A phenylalanine near the start of the target's chain, on a helix, gives this site its character: a flat, greasy ring beside charged neighbors. The target is a protein tyrosine phosphatase from Flavobacteriaceae, and the binder is a nanobody. Structures and outcomes alike are computed: the verdicts on binding reflect how good each interface is predicted to be, and no experiment stands behind them.

Target sequence: MSEQPSKKEFYRLEDFGIKTILNFRRLKDDAKKAKGTQLQLEHLPLKAAEINEKDIITGLQIINTAQKPILIHCWHGSDRTGVMTAAYRIVFENWSKEDAIKEFRRPEFGYHEKWYPNLVDLLNDLDVTKIRDELGL
Starting nanobody: QVQLQESGGGLVEAGGSLRLSCLGSGLPLRLYRSGWFRQAPGKEREFVASISRSDGSTNYADSVKGRFTISRDNAKNTVYLQMSSLKPEDTAVYYCAGVSFSQLLVWGQGTQVTVSS

Residues are numbered sequentially along each chain. The phenylalanine is target F16. In the starting model, binder R33, F37, F47, S50, A97, V99 and L105 all pack against it. Two salt bridges flank this core, binder E44 with target K8 and binder R53 with target E93. Further along, binder F101 sits among target I63, I70, I72, T85 and Y88, and its backbone pairs with that of I72. Each trial edits the best design so far, called the baseline, which at first is the starting design.

Problem: L27 lies in CDR1. What does the edit L27V, which trims one greasy side chain to a slightly smaller one, do?

Solution: L27V is expected to hurt badly, so the baseline stands. The old leucine only grazes target R106, and with valine the model finds no dependable placement for the binder. So light a contact doesn't explain so large a drop.

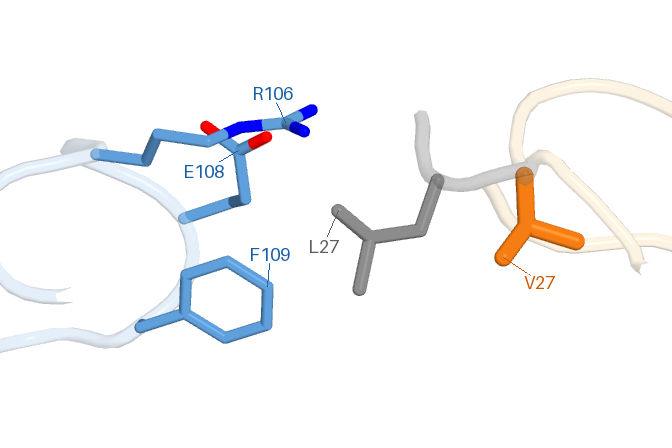
L27V, with the old side chain in gray, the new one in orange and target R106, E108 and F109 in blue. In every panel, a dashed line is a polar contact in that particular model; some don't hold up in repeat predictions, and the text doesn't count them.

Problem: V99 is in CDR3. What happens when V99G removes its side chain altogether?

Solution: V99G is predicted to impair binding, and the baseline is kept. Valine packs on target F16, I18 and L71; glycine keeps only a faint touch on F16. Binder A97 also loses its packing on F16. The likely reason is lost greasy surface at the center of the site.

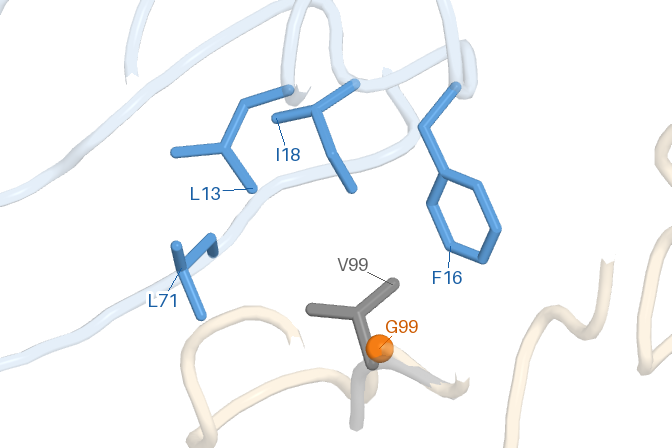
V99G beside target L13, F16, I18 and L71.

Problem: Two CDR3 edits come together, F101I/Q103L. One swaps an aromatic ring for a branched aliphatic chain, the other a polar side chain for a greasy one. How does the pair fare?

Solution: The pair is far inferior by the score and is not carried forward. The old F101 fills the pocket of target I63, I70, I72, T85 and Y88, while Q103 lightly touches L71 and F109. The double variant has no trustworthy pose, so its new contacts can't be read, nor can the blame be divided.

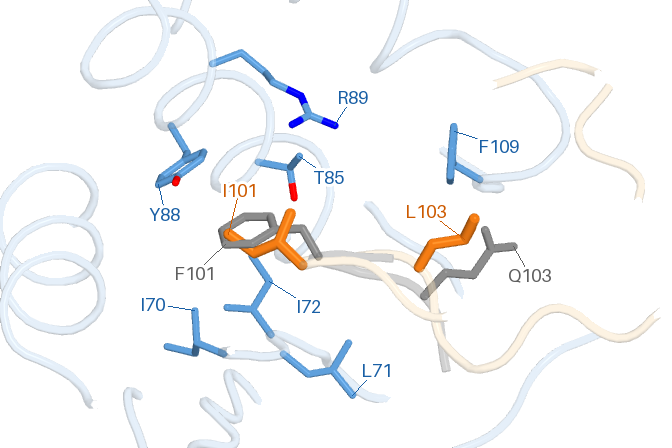
F101I and Q103L, with target I70, L71, I72, T85, Y88, R89 and F109.

Problem: A97, also in CDR3, has one of the smallest side chains. Can the position take a large aromatic one, as in A97Y?

Solution: A97Y is computed to be strongly unfavorable, and the baseline is unchanged. Alanine packs neatly on target F16, whereas the tyrosine variant can't be placed with any confidence. Perhaps there is simply too little room for the bigger side chain.

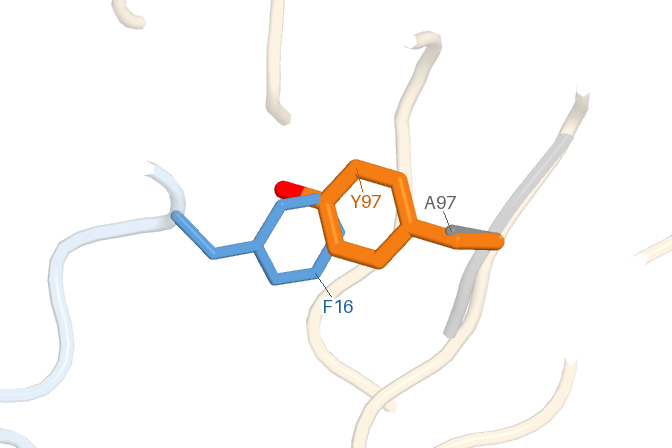
A97Y laid onto the earlier design's pose, near target F16.

Problem: Back to V99, this time with V99I, which adds a single carbon. Does a little more grease matter here?

Solution: V99I is expected to hurt, and by a wide margin, so valine stays. The valine's packing on target F16, I18 and L71 gives way to a model with no reliable pose. Taken with V99G, this suggests a snug spot where both less and more side chain cost something.

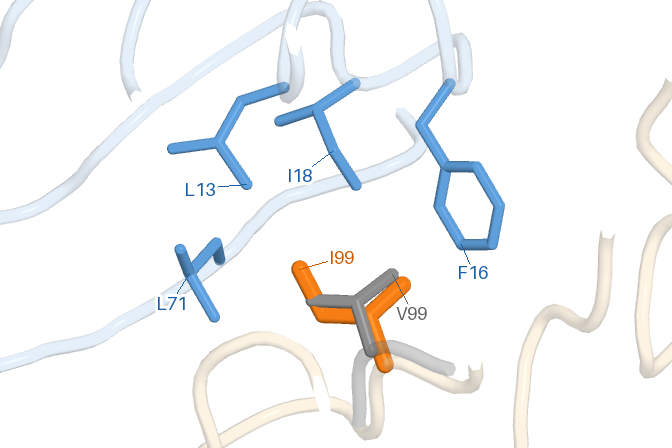
V99I beside target L13, F16, I18 and L71.

Problem: G98W/L105F puts two aromatic side chains into CDR3, one in place of glycine and one in place of leucine. What do they do together?

Solution: The pair is predicted to improve binding, and both edits enter the baseline. F105 keeps the old leucine's packing on target R12, L13 and F16 and adds E9. W98 settles on no lasting contact with the target. Elsewhere, the side chain of binder S50 now hydrogen-bonds to the backbone of F16, and V99 reaches L13. The broader ring at 105 may help, but the two edits were never separated.

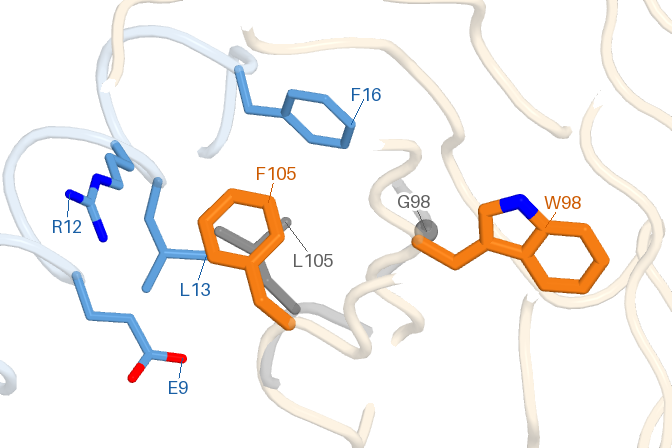
L105F and G98W, with target E9, R12, L13 and F16.

Problem: F101M/S102W trades a ring for a flexible chain at one CDR3 position and adds a large ring at the next. Where does that leave the design?

Solution: The result is a tie by the score, and the baseline stays as it was. M101 holds target I70, I72, T85 and Y88 and the backbone pairing with I72, but gives up I63. W102 packs on T85 and F109, where serine had only light touches. Gains and losses may roughly cancel.

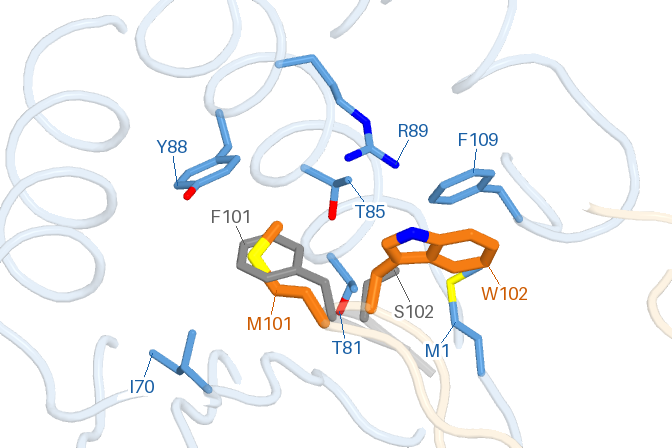
F101M and S102W, with target M1, I70, T81, T85, Y88, R89 and F109.

Problem: F101I returns, now alone and on the newer baseline. What does isoleucine do by itself?

Solution: F101I is superior by the score and is carried forward. Isoleucine touches less than phenylalanine did, keeping target I70, I72 and Y88 and the backbone pairing with I72 while dropping I63 and T85. In exchange, binder L31 packs on W95, S102 on T85 and L104 on L13. The smaller side chain may let its neighbors settle closer.

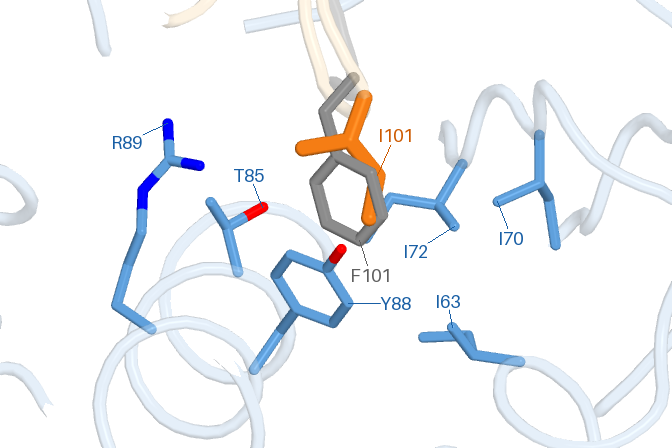
F101I among target I63, I70, I72, T85, Y88 and R89.

Problem: R33K/R53Y edits two arginines, one in CDR1 and one in CDR2. The first keeps its positive charge; the second becomes a neutral ring. What follows?

Solution: The pair is computed to be highly unfavorable, and neither edit is kept. K33 still packs on target F16 but loses the hydrogen bond to its backbone. Y53 makes no lasting contact, so the salt bridge with E93 is gone, as is binder L31's packing on W95. The lost charge pairing probably contributes, though the trial can't weigh the two edits.

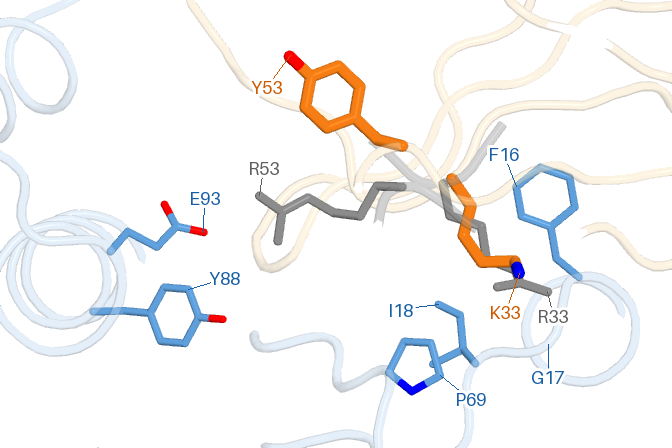
R33K and R53Y, with target F16, G17, I18, P69, Y88 and E93.

Problem: S100, in CDR3, is small and polar. What does a long, positively charged side chain do there, in S100K?

Solution: S100K is predicted to impair binding severely, and serine remains. The serine merely brushes target L71, and the lysine variant yields no believable pose. One possible reason is that a charge sits poorly beside a greasy leucine.

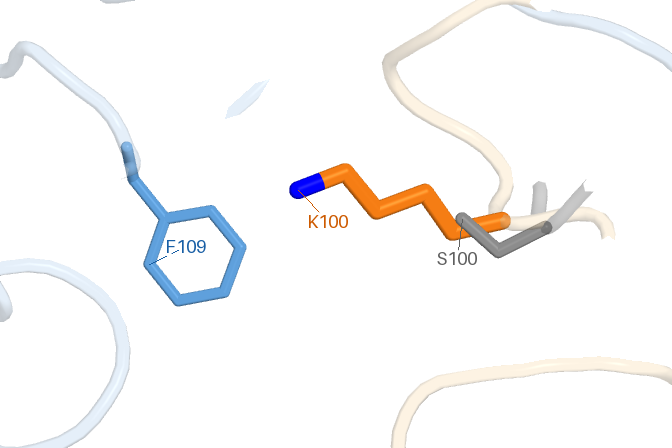
S100K, with target F109.

Problem: N59G/I101A strips down two positions, one in CDR2 and one in CDR3. How much does the design rely on those side chains?

Solution: The double edit is expected to hurt greatly, and the baseline holds. N59 only skims target D15, but I101 packs on I70, I72 and Y88. No confident pose survives the change. Alanine's lack of greasy bulk is a plausible cause, though N59G can't be cleared.

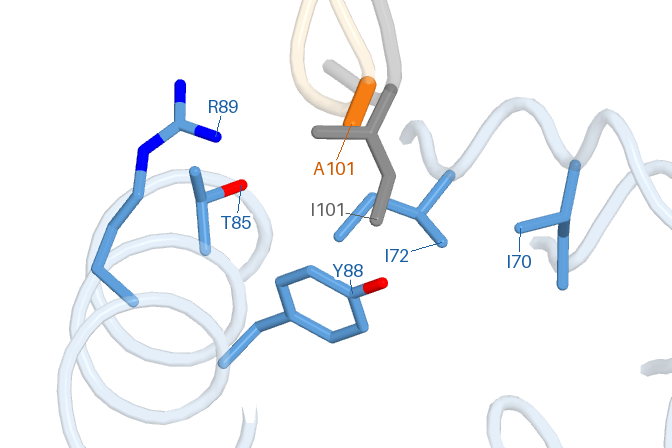
I101A, with target I70, I72, T85, Y88 and R89.

Problem: G35 lies in CDR1 and has no side chain. What if G35E gives it a negatively charged one?

Solution: G35E is far inferior by the score and is dropped. Glycine sits lightly against target F16, and with glutamate the model can't place the binder reliably. The added bulk probably doesn't fit there.

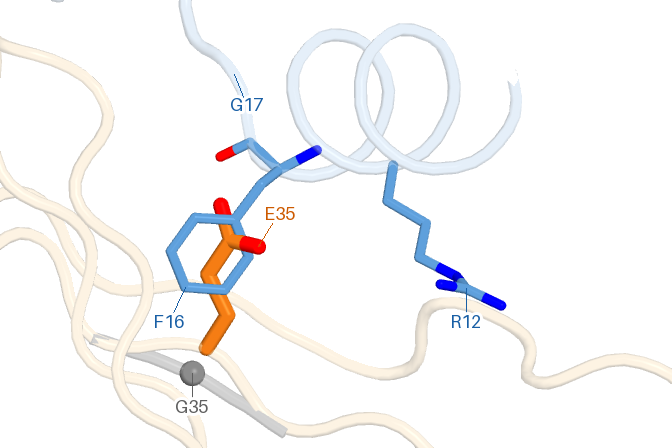
G35E laid onto the earlier design's pose, with target R12, F16 and G17.

Problem: I101Y puts a ring back at position 101, this time with a polar hydroxyl. Does it behave like the earlier phenylalanine?

Solution: It doesn't: I101Y is predicted to weaken binding by a large margin, and isoleucine stays. The whole pose shifts. Y101 packs on target T81, G82, T85 and F109 instead of I70, I72 and Y88, and the backbone pairing with I72 disappears. Binder L27 gains E108, but L31 loses W95, S102 loses T85 and L104 loses L71. The polar hydroxyl may suit the greasy pocket poorly.

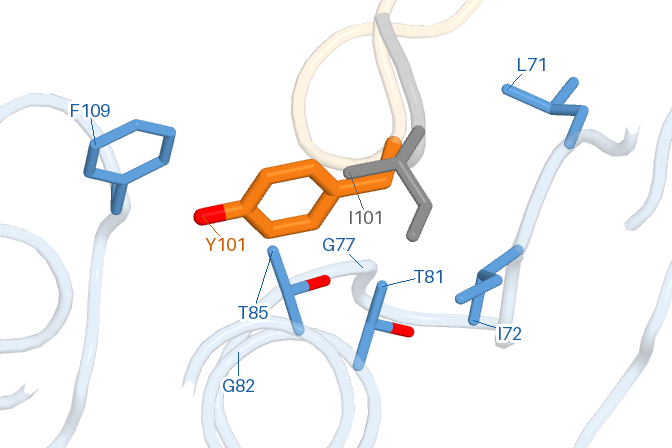
I101Y, with the old binder laid onto the new pose, near target L71, I72, G77, T81, G82, T85 and F109.

Problem: L31P/R53H alters CDR1 and CDR2 together, leucine to rigid proline and arginine to histidine. What is the effect?

Solution: The pair is computed to be very unfavorable, so the baseline is untouched. L31 had packed on target R89 and W95, and R53 had bridged to E93; neither replacement makes a lasting contact. New packing by binder P28 on R106, L29 on F109 and Y32 on P69 doesn't make up for it. Losing both anchors probably matters, in unknown shares.

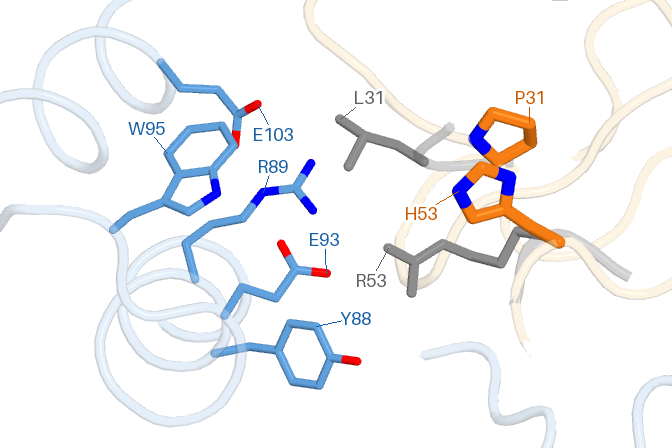
L31P and R53H, with target Y88, R89, E93, W95 and E103.

Problem: Q103R replaces a neutral polar side chain in CDR3 with a longer, charged one. Is that useful?

Solution: Q103R is expected to help, and it joins the baseline. Glutamine only grazed target L71 and F109, whereas R103 packs on M1, perhaps thanks to its longer reach. Binder R45 now packs on R12 despite their like charges, and I101 regains I63, while L104 lets go of L71.

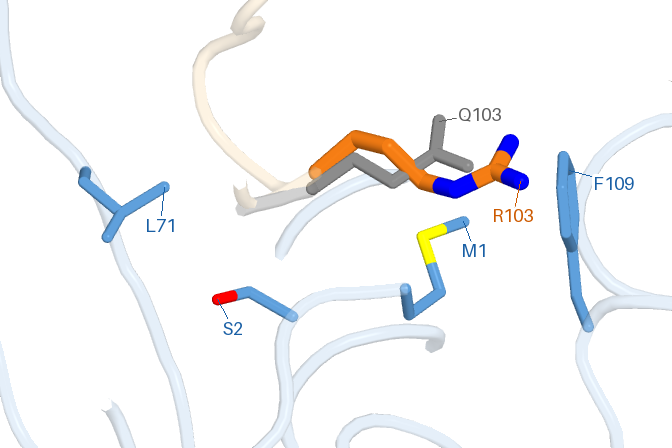
Q103R, with target M1, S2, L71 and F109.

Problem: R53I/I101L makes one charged residue greasy and reshapes a greasy one without changing its size. What happens?

Solution: The pair is far inferior by the score, and neither edit is kept. I53 finds no steady partner, so the salt bridge with target E93 is lost. L101 keeps I72 and Y88 but drops I63 and I70, and binder L31 leaves W95. R33's new packing on G17 and N59's hydrogen bond to the backbone of D15 don't rescue it. The missing charge pair is a likely factor, not a proven one.

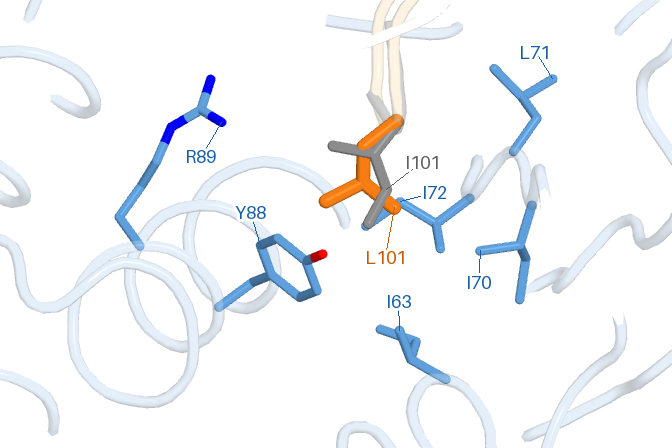
I101L, with target I63, I70, L71, I72, Y88 and R89.

Problem: G35W/A97R enlarges two small positions at once, in CDR1 and CDR3. Can the center of the interface absorb both?

Solution: The double edit is predicted to impair binding drastically, and both small residues stay. G35 and A97 both sit against target F16, the first lightly and the second closely, and the enlarged pair leaves no dependable pose. Crowding is the likely reason, though the trial can't say at which position.

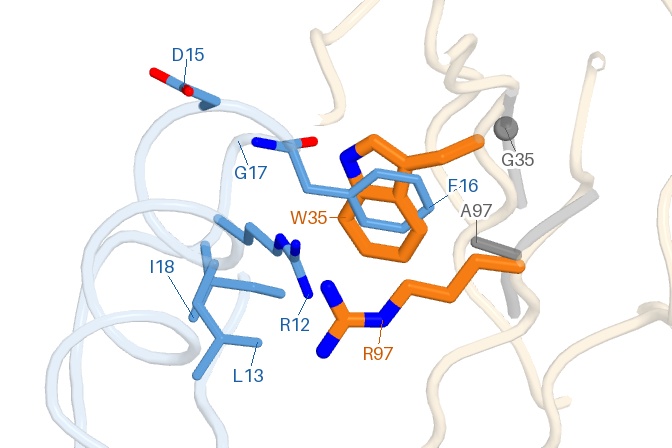
G35W and A97R laid onto the earlier design's pose, with target R12, L13, D15, F16, G17 and I18.

Problem: R53S/I101F removes a charge in CDR2 and restores the original phenylalanine in CDR3. How do they combine?

Solution: The combination is expected to hurt heavily, and the baseline is retained. F101 packs on target I63, I70, I72, T85 and Y88 and keeps its backbone pairing, so that pocket is well filled. S53, however, no longer reaches E93, and binder L31, R45 and A97 lose their packing on W95, R12 and F16. The lost salt bridge is the more likely culprit, but the edits were not separated.

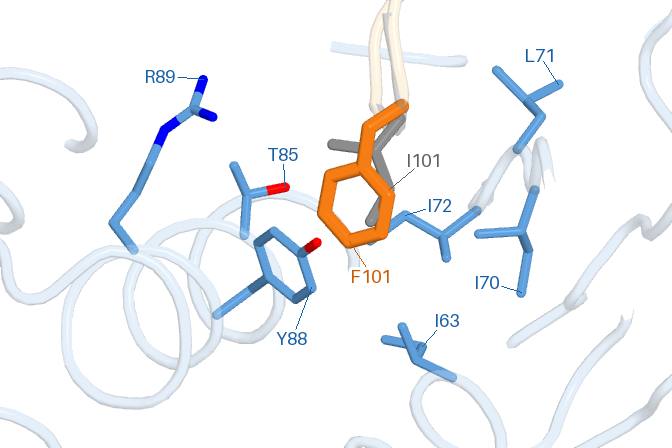
I101F, with target I63, I70, L71, I72, T85, Y88 and R89.

The best design overall is therefore the baseline set by Q103R. It carries G98W, F101I, Q103R and L105F, and it is predicted to be far superior to the start, with a confident modelled interface.

Final design: QVQLQESGGGLVEAGGSLRLSCLGSGLPLRLYRSGWFRQAPGKEREFVASISRSDGSTNYADSVKGRFTISRDNAKNTVYLQMSSLKPEDTAVYYCAWVSISRLFVWGQGTQVTVSS

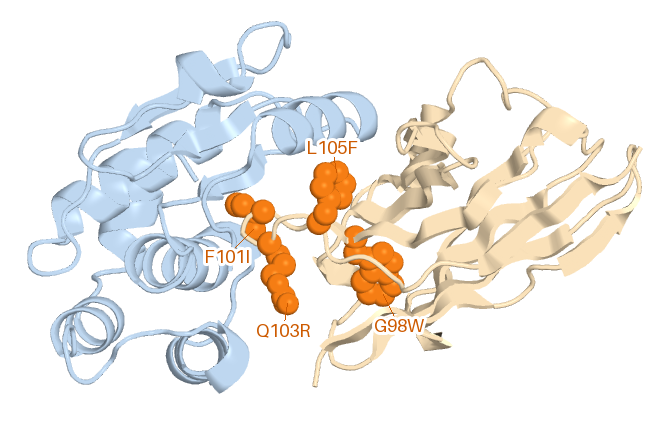
The whole final complex, target in pale blue and binder in pale orange, with the side chains that differ from the start as orange spheres.

What does this target want from a binder? The predictions favor a greasy, closely fitted center around target F16. Position 99 wants valine, since both glycine and isoleucine score worse. Positions 35 and 97 should stay small: every larger side chain tried there fares far worse, though one trial enlarged both together. At 105 an aromatic ring looks good beside R12, L13 and F16, with the caution that it arrived alongside W98.

The second pocket, around target I70, I72 and Y88, favors isoleucine at 101. It beats phenylalanine when tested alone, and tyrosine shifts the pose. Alanine and leucine also fared badly, but only with other edits present.

At the edges, the predictions favor charge and reach. Arginine at 53 faces target E93, and all four trials that replaced it did far worse, always with a second edit. Arginine at 103 finds M1. Leucine at 31 packs on R89 and W95, and serine at 100 should not become lysine. Even L27, with hardly any contact, is best left alone, a reminder that contacts don't explain everything.